# Exploring a minibinder's interface with RaiA

The target is the ribosome-associated translation inhibitor RaiA from Bacillota, and the binder is a helical miniprotein of 67 residues. Every structure and outcome here is computed, and none comes from a binding experiment.

Target sequence: MRIEIFGKNYNPSDSLRAITEKKCAKLERRFEDENAEVKFTVTYENGDYTTDMVVTSKGISYRASAMSDSPFDNLDEVIPKLLGQMRKQKDIWGKDKKGTPNVYEEEVEGEEE

Starting design: NEEEQESQEIRNQLDDLMAKYTYETLARMYVRGEGGFSPELRRALRRYLIRRRRRMMRRGLLRRANQ

This is the structural model for those sequences.
Amino acid sequence: MRIEIFGKNYNPSDSLRAITEKKCAKLERRFEDENAEVKFTVTYENGDYTTDMVVTSKGISYRASAMSDSPFDNLDEVIPKLLGQMRKQKDIWGKDKKGTPNVYEEEVEGEEE
Amino acid sequence: NEEEQESQEIRNQLDDLMAKYTYETLARMYVRGEGGFSPELRRALRRYLIRRRRRMMRRGLLRRANQ
Repeated sequence: MRIEIFGKNYNPSDSLRAITEKKCAKLERRFEDENAEVKFTVTYENGDYTTDMVVTSKGISYRASAMSDSPFDNLDEVIPKLLGQMRKQKDIWGKDKKGTPNVYEEEVEGEEE
Repeated sequence: NEEEQESQEIRNQLDDLMAKYTYETLARMYVRGEGGFSPELRRALRRYLIRRRRRMMRRGLLRRANQ
């Protein structure tokens, strides 16, 4: 797993980098892909941090975004969102080779939360 | 643009504080004048504390069934 952390209008602190890497290391077992590429882009503007997370694994790209007054809170939001997308992709692979993708289940999951 | 003048160094310092302390602890440190923060960092910390409190209050109003 490769982890890249970029700043836009902001240079991520050592603390943010360390915590981000630590949380991503705990996810490596969940990705089941040693070659997964994880990219975080943190943007700061007028008191708001926006964190964009992109994971590329097995040819699929997953994206999630969060905005708050804490880049650490953003991490706790985007990571579960991506894990949910990756779980749904596993379900789609099991279904897609036999039929229509389960688009409504993805929307229902968003509505439940 | 006050935010641009202080933003990079002060942002990193504030990020480090947020990583180390909870909101409540930072609020207490600010009120008590603890931590030896520069005037610029104290200003940034105050803005963060106020914005976070306001955001929490707004979410509470929007999420609760107060009607």

The starting design meets RaiA with its first and third helices. On helix 1, Gln8 and Asn12 hydrogen-bond to the backbone of the target loop around Asn11. The binder's Arg11 bonds to target Tyr44, its Asp15 to target Tyr10 and Tyr49, and its Asp16 to target Ser13 and Ser15. Further along, binder Met18 and Ala19 rest against target Phe72.

Helix 3 faces an acidic patch, where the binder's Arg52 and Arg55 form salt bridges among the target's Asp48, Asp69 and Asp73. Binder Tyr48 lies against Asp69, while binder Arg51 reaches target Asn46 and Gly47.

Each variant applies its replacements to the running best and is compared with it.

## 1. D15L + R52L

This variant is predicted to bind worse than the start, and it cannot be placed reliably on the target. Leucine can reproduce neither binder Asp15's hydrogen bonds to target Tyr10 and Tyr49 nor binder Arg52's salt bridges to target Asp69 and Asp73. Either loss could be responsible.

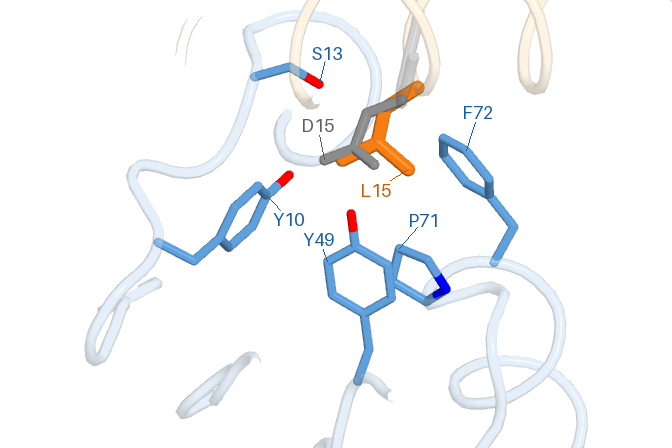
D15L beside target Tyr10, Tyr49 and Phe72, with the old side chain gray, the new one orange and target residues blue. Throughout, dashed lines are the polar contacts of just the one model drawn; the text goes by what most predictions agree on, which may be fewer bonds.

## 2. D15N

Predicted affinity rises with D15N, which becomes the running best. Asparagine keeps the hydrogen bonds to target Tyr10 and Tyr49 and now touches target Phe72. Elsewhere, binder Arg11 loses its bond to target Tyr44, and binder Met18 leaves target Tyr49. The Phe72 contact may help, but these mixed changes do not fully explain the gain.

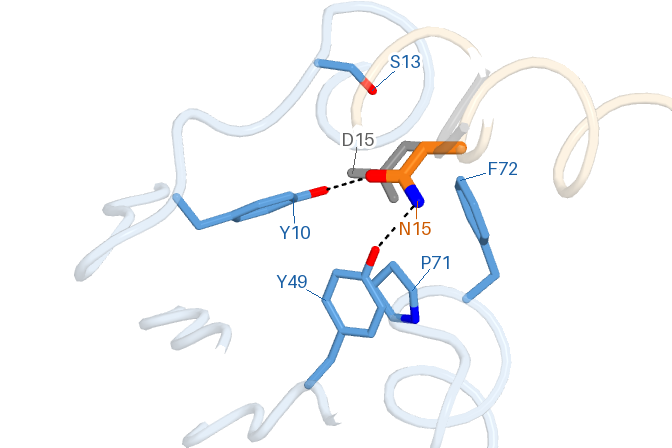
D15N among target Tyr10, Tyr49 and Phe72.

## 3. N15D + Y48F

The pair comes out behind in the prediction, with an uncertain binding position. Restoring the binder's Asp15 undoes the previous gain, which could be explanation enough. Phe48 removes the hydroxyl from the ring that lay against target Asp69, but its own effect cannot be separated out.

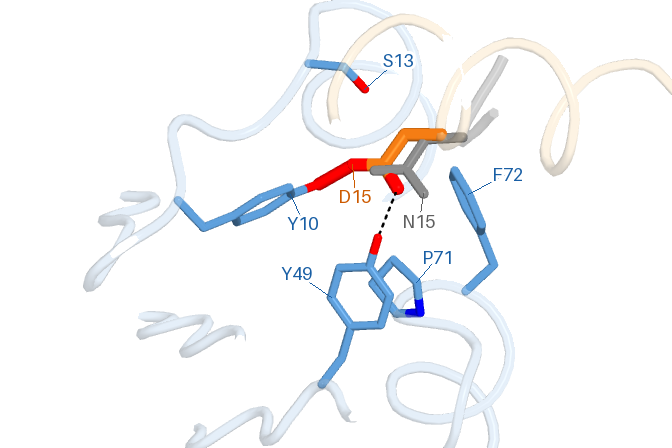
N15D near target Tyr10, Tyr49 and Phe72.

## 4. Y48F + R51E + R52Y

Predicted affinity falls sharply, and no dependable arrangement of the complex emerges. In the running best, binder Arg51 pairs with target Asp48, and binder Arg52 with target Asp69 and Asp73. Besides losing the Tyr48 hydroxyl, the variant reverses one positive charge and removes the other, probably a poor match for this acidic surface.

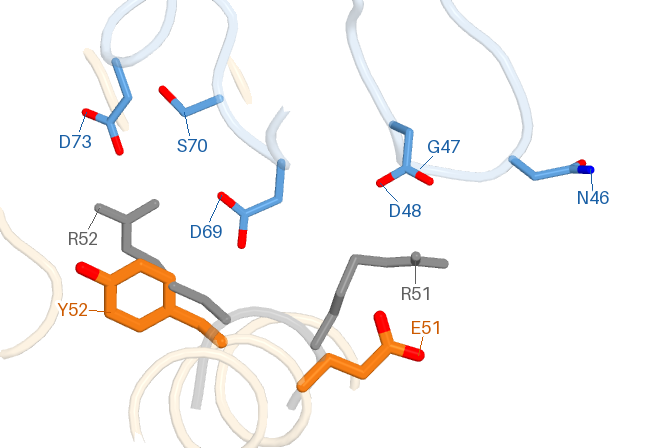
R52Y and R51E laid onto the earlier design's pose, near target Asp48, Asp69 and Asp73.

## 5. R52A

On its own, R52A is computed to be unfavorable and leaves the docking in doubt. Alanine is too short to lie along target Asp69 and has no charge to offer Asp69 or Asp73. With nothing else changed, this is direct evidence that the prediction depends on the binder's Arg52 side chain.

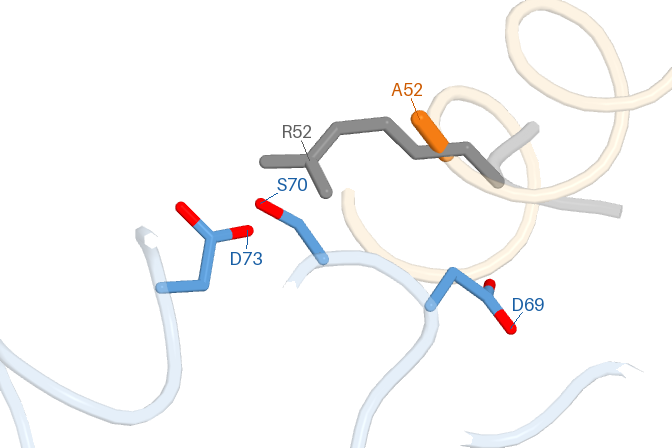
R52A facing target Asp69, Ser70 and Asp73.

## 6. Q8K + Y48R + R51Q

These replacements are predicted to destabilize the complex greatly, and its geometry becomes uncertain. The binder gives up the Gln8 amide that bonded to target Asn11's backbone, the Tyr48 ring against target Asp69, and the Arg51 charge paired with target Asp48. Net positive charge increases, which suggests that charge alone cannot stand in for specific contacts.

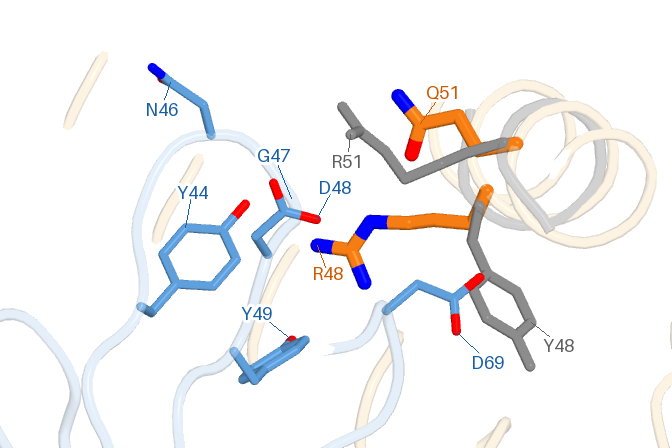
R51Q and Y48R overlaid on the earlier pose, beside target Gly47, Asp48 and Asp69.

## 7. R11E + R51K + R55I

The prediction puts this variant far behind, without settling where it sits. Binder Arg11 had rested on target Tyr10 and Tyr44, while binder Arg51 and Arg55 both paired with target Asp48. Lysine retains a charge but offers fewer hydrogen-bond donors, and isoleucine cannot form a salt bridge. Weaker pairing with the acidic patch may contribute, as may the charge reversal at position 11.

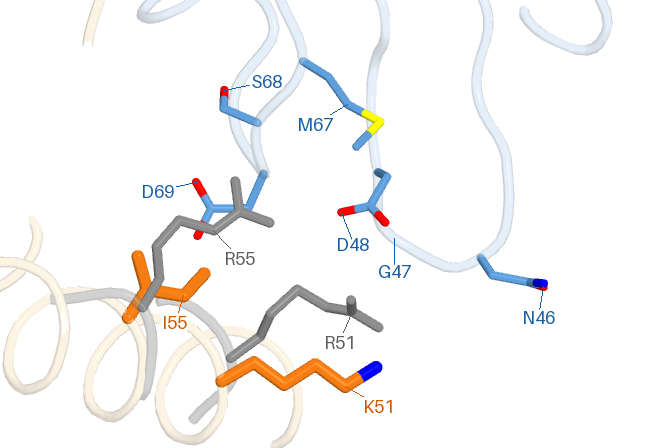
R55I and R51K set onto the earlier pose, near target Asp48, Ser68 and Asp69.

## 8. S7R + R11I + A65D

This combination is predicted to bind better and becomes the running best. Binder Ile11 keeps the contacts with target Tyr10 and Tyr44, so a nonpolar side chain seems acceptable against these rings. Binder Arg7 grazes target Asn9 and Tyr44, where serine had no lasting contact, and Asp65 sits in a binder loop without a target partner. The credit cannot be assigned to any one replacement.

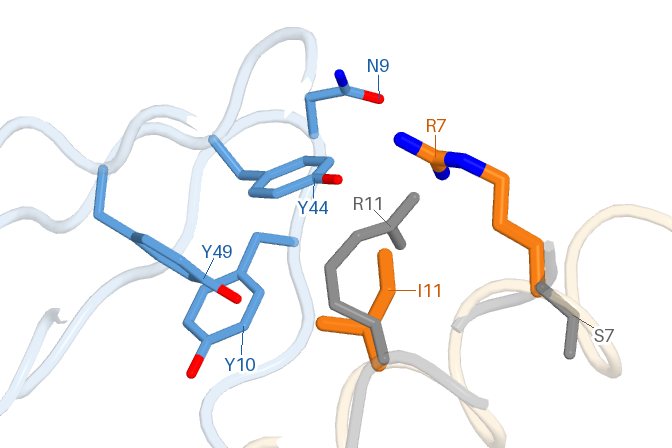
R11I and S7R next to target Asn9, Tyr10 and Tyr44.

## 9. I11M + D16E + R52M

A large drop in predicted affinity follows, and the binder's placement is unreliable. Met52 cannot maintain the salt bridges to target Asp69 and Asp73, a likely cost given the alanine result. The variant also alters binder Ile11, against target Tyr10 and Tyr44, and lengthens binder Asp16, which bonded to target Ser15. Their separate effects are unknown.

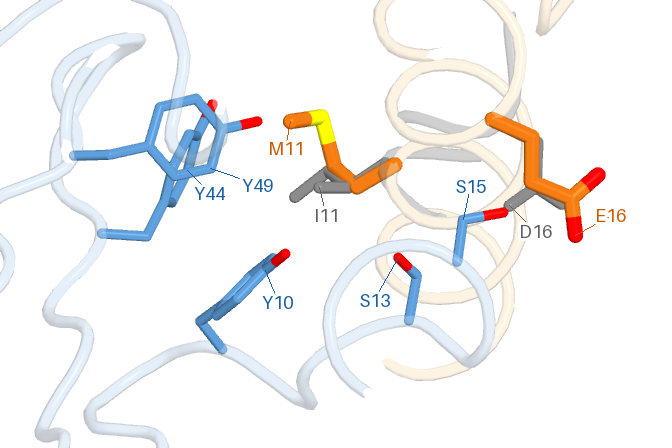
I11M and D16E superimposed on the earlier pose, near target Tyr10, Ser15 and Tyr44.

## 10. R7Q + I11G + R55F

Together these are computed to be strongly unfavorable, with no well-defined docking. Glycine removes the side chain that covered target Tyr10 and Tyr44, and it tends to weaken helices. Phe55 cannot pair with target Asp48 as arginine did. Both seem likelier causes than the change to binder Arg7, whose contacts were marginal.

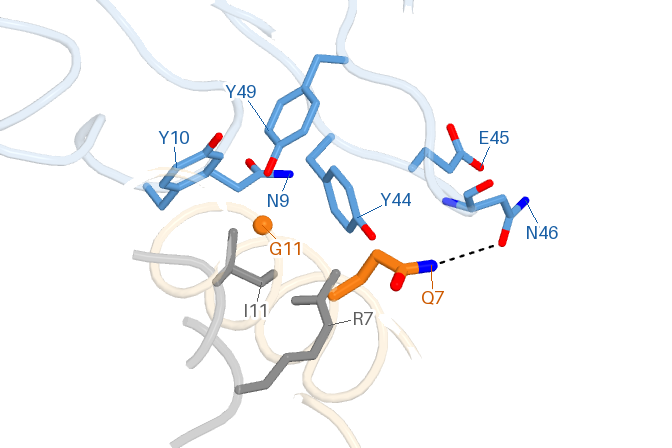
I11G and R7Q opposite target Asn9, Tyr10 and Tyr44.

## 11. Q5E + E9R + N15E

The variant comes out ahead in the prediction and takes over as the running best. Binder Glu15 keeps the hydrogen bonds to target Tyr10 and Tyr49, adds bonds to the side chain and backbone of target Ser13, and touches target Pro71. Binder Arg7 also gains a bond to target Asn9's backbone.

Binder positions 5 and 9 make no persistent contact before or after, so glutamate's reach is the likeliest explanation, though it is not tested alone. Aspartate has the same charge but is one carbon shorter, and it did not bond to Ser13.

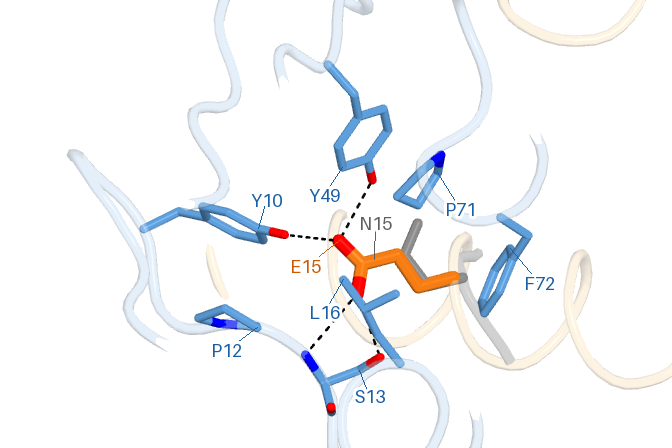
N15E surrounded by target Tyr10, Ser13, Tyr49 and Pro71.

## 12. E15N + D16Y + R51K

This trio is predicted to bind much worse, and its position on RaiA is unclear. The binder returns to Asn15, which previously lacked the bonds to target Ser13. It also puts a bulky ring where Asp16 bonded to target Ser15, and lysine where Arg51 engaged target Asn46 and Asp48. Several polar contacts are at risk at once.

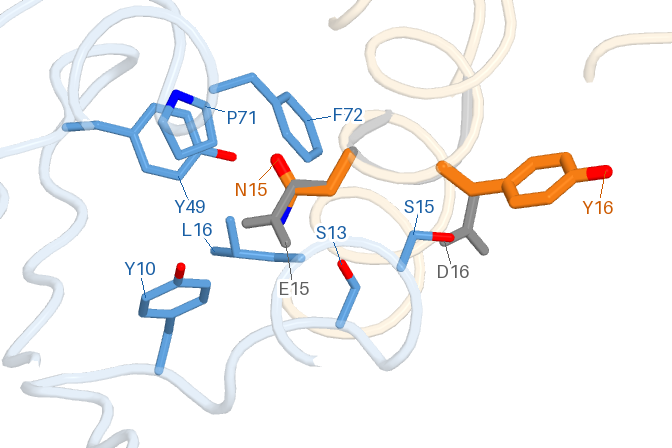
E15N and D16Y laid over the earlier pose, by target Tyr10, Ser13, Ser15 and Tyr49.

## 13. I10T + E24R + R59K

Predicted affinity is essentially unchanged, and the running best stays. The replacements fall in binder helices 1, 2 and 3 respectively, and neither the old nor the new side chains engage RaiA consistently. That probably explains why even a charge reversal passes unnoticed.

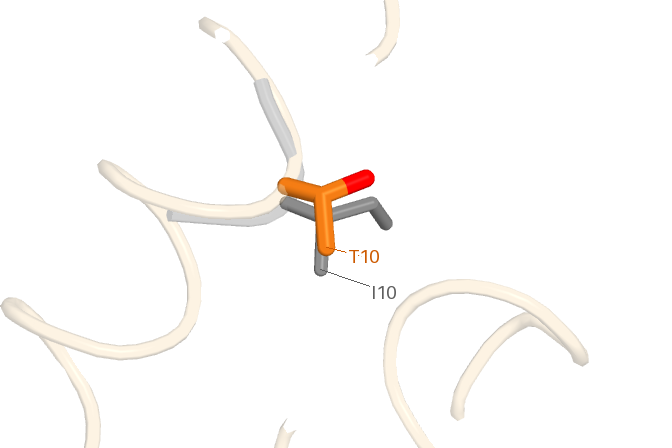
I10T, with no target residue close enough to draw.

## 14. R64P

R64P comes out about level in the prediction and is not carried forward. Position 64 lies in the binder's tail, with no stable target contact and no helix for proline to break. Binder Arg55 regains a contact with target Ser68, without apparent benefit.

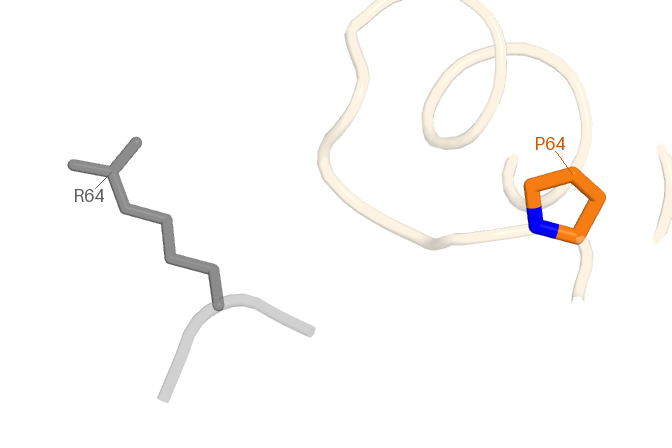
R64P with the old binder laid onto the new pose and no target residue near enough to show.

## 15. M18P + R55K

Predicted affinity falls steeply, leaving no trustworthy model of the complex. This proline lands inside binder helix 1, where it may distort the backbone as well as remove Met18's contacts with target Tyr49 and Phe72. Binder Arg55, by now paired with target Asp69 and Asp73, becomes lysine, which may span them less well. The two effects remain entangled.

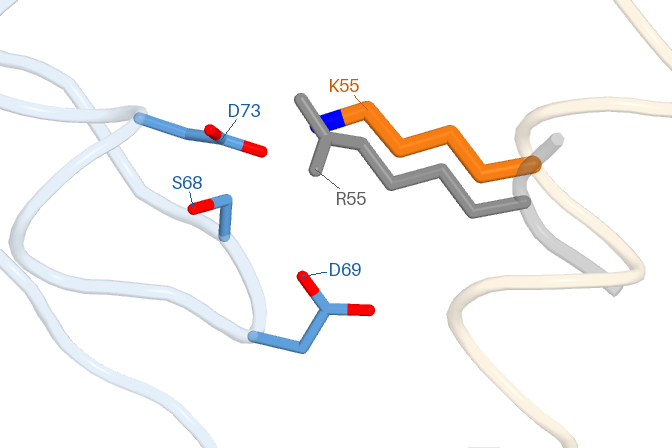
R55K placed on the earlier pose, near target Ser68, Asp69 and Asp73.

## 16. N12T + E15K + R51D

The set is predicted to destabilize the complex severely, and the docking is unresolved. Binder Lys15 puts a positive hydrogen-bond donor where glutamate accepted bonds from target Tyr10, Ser13 and Tyr49. Binder Asp51 replaces a salt bridge to target Asp48 with likely repulsion. Those reversals are plausible causes, although Thr12 also changes a side chain that touched target Ser13.

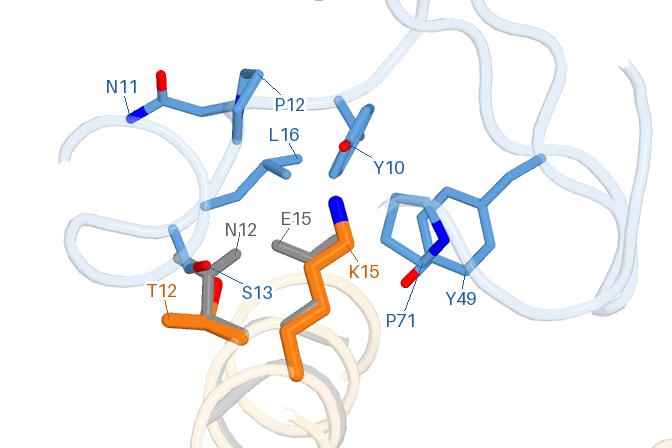
E15K and N12T overlaid on the earlier pose, beside target Tyr10, Ser13 and Tyr49.

## 17. Q8N + I11R

This pair is computed to be favorable and becomes the running best. Like isoleucine, binder Arg11 lies against target Tyr10 and Tyr44, but it also hydrogen-bonds to target Tyr44 and Tyr49. Binder Asn8 preserves glutamine's contacts, including the bond to target Asn11's backbone.

Arginine's added bonds may outweigh the contacts lost from binder Arg7 to target Asn9 and from binder Met18 to target Tyr49. Arginine was also present before variant 8 without reaching Tyr49, so its value may depend on its neighbors.

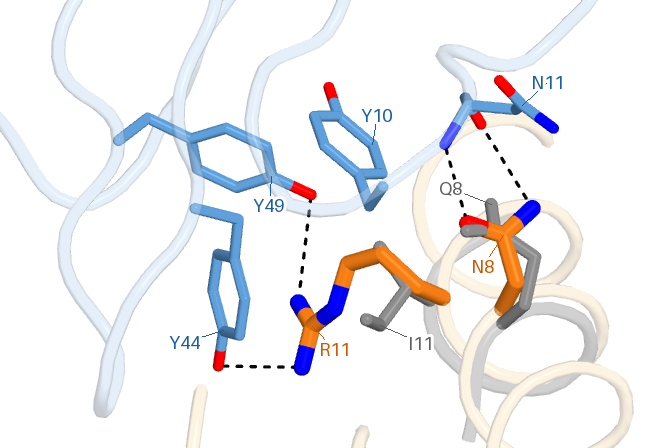
I11R and Q8N against target Tyr10, Asn11, Tyr44 and Tyr49.

## 18. N8Q

Returning to glutamine is predicted to bind worse, so Asn8 stays. Binder Gln8 still touches target Tyr10 but loses target Asn11 and its backbone hydrogen bond. Glutamine made that bond in earlier designs, so the shorter amide seems to fit better in this particular setting.

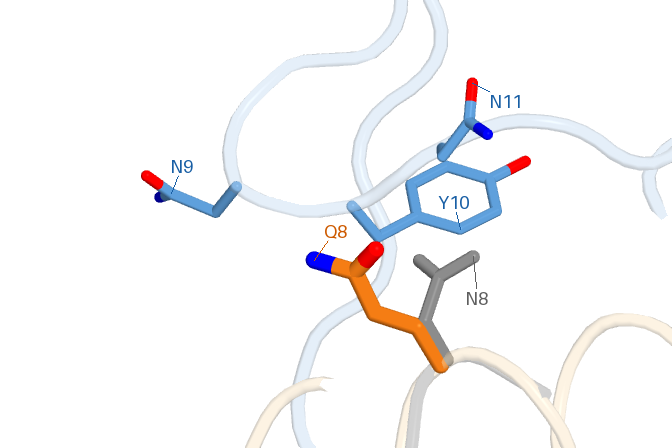
N8Q alongside target Asn9, Tyr10 and Asn11.

## What RaiA wants from a binder

The best design overall is variant 17, which is predicted to bind far better than the start and has a confidently modelled interface. It carries Q5E + S7R + Q8N + E9R + D15E + A65D, with position 11 back at its original arginine.

Final design: NEEEEERNRIRNQLEDLMAKYTYETLARMYVRGEGGFSPELRRALRRYLIRRRRRMMRRGLLRRDNQ

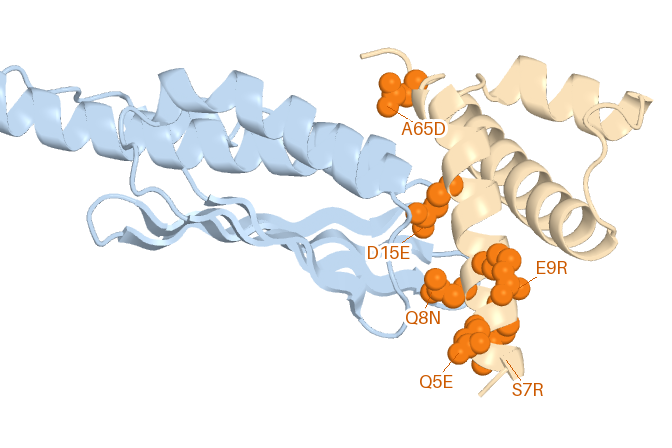
The whole final complex, with the target pale blue, the binder pale orange and side chains that differ from the start as orange spheres.

On binder helix 1, the predictions favor polar side chains of the right length. Position 15 does best with glutamate, which links target Tyr10, Ser13 and Tyr49. Position 11 suits a side chain that covers target Tyr10 and Tyr44: isoleucine serves, and arginine can add hydrogen bonds. Alongside Arg11, position 8 prefers asparagine for reaching target Asn11's backbone. The best design also keeps Asp16 bonded to target Ser15, and Met18 and Ala19 against target Phe72.

On binder helix 3, the predictions favor arginines facing the target's aspartates, with Arg51 at Asp48, and Arg52 and Arg55 at Asp69 and Asp73. The case is firmest for Arg52. Positions 51 and 55, like the neighboring Tyr48, changed only in combinations, all of which fell behind.

The predictions argue against removing or reversing those positive charges, putting leucine or lysine at position 15, and introducing glycine or proline into the binding face of helix 1, though most of this evidence comes from combined replacements. Binder positions 10, 24, 59 and 64 appear tolerant of change, with no predicted gain from the replacements tried.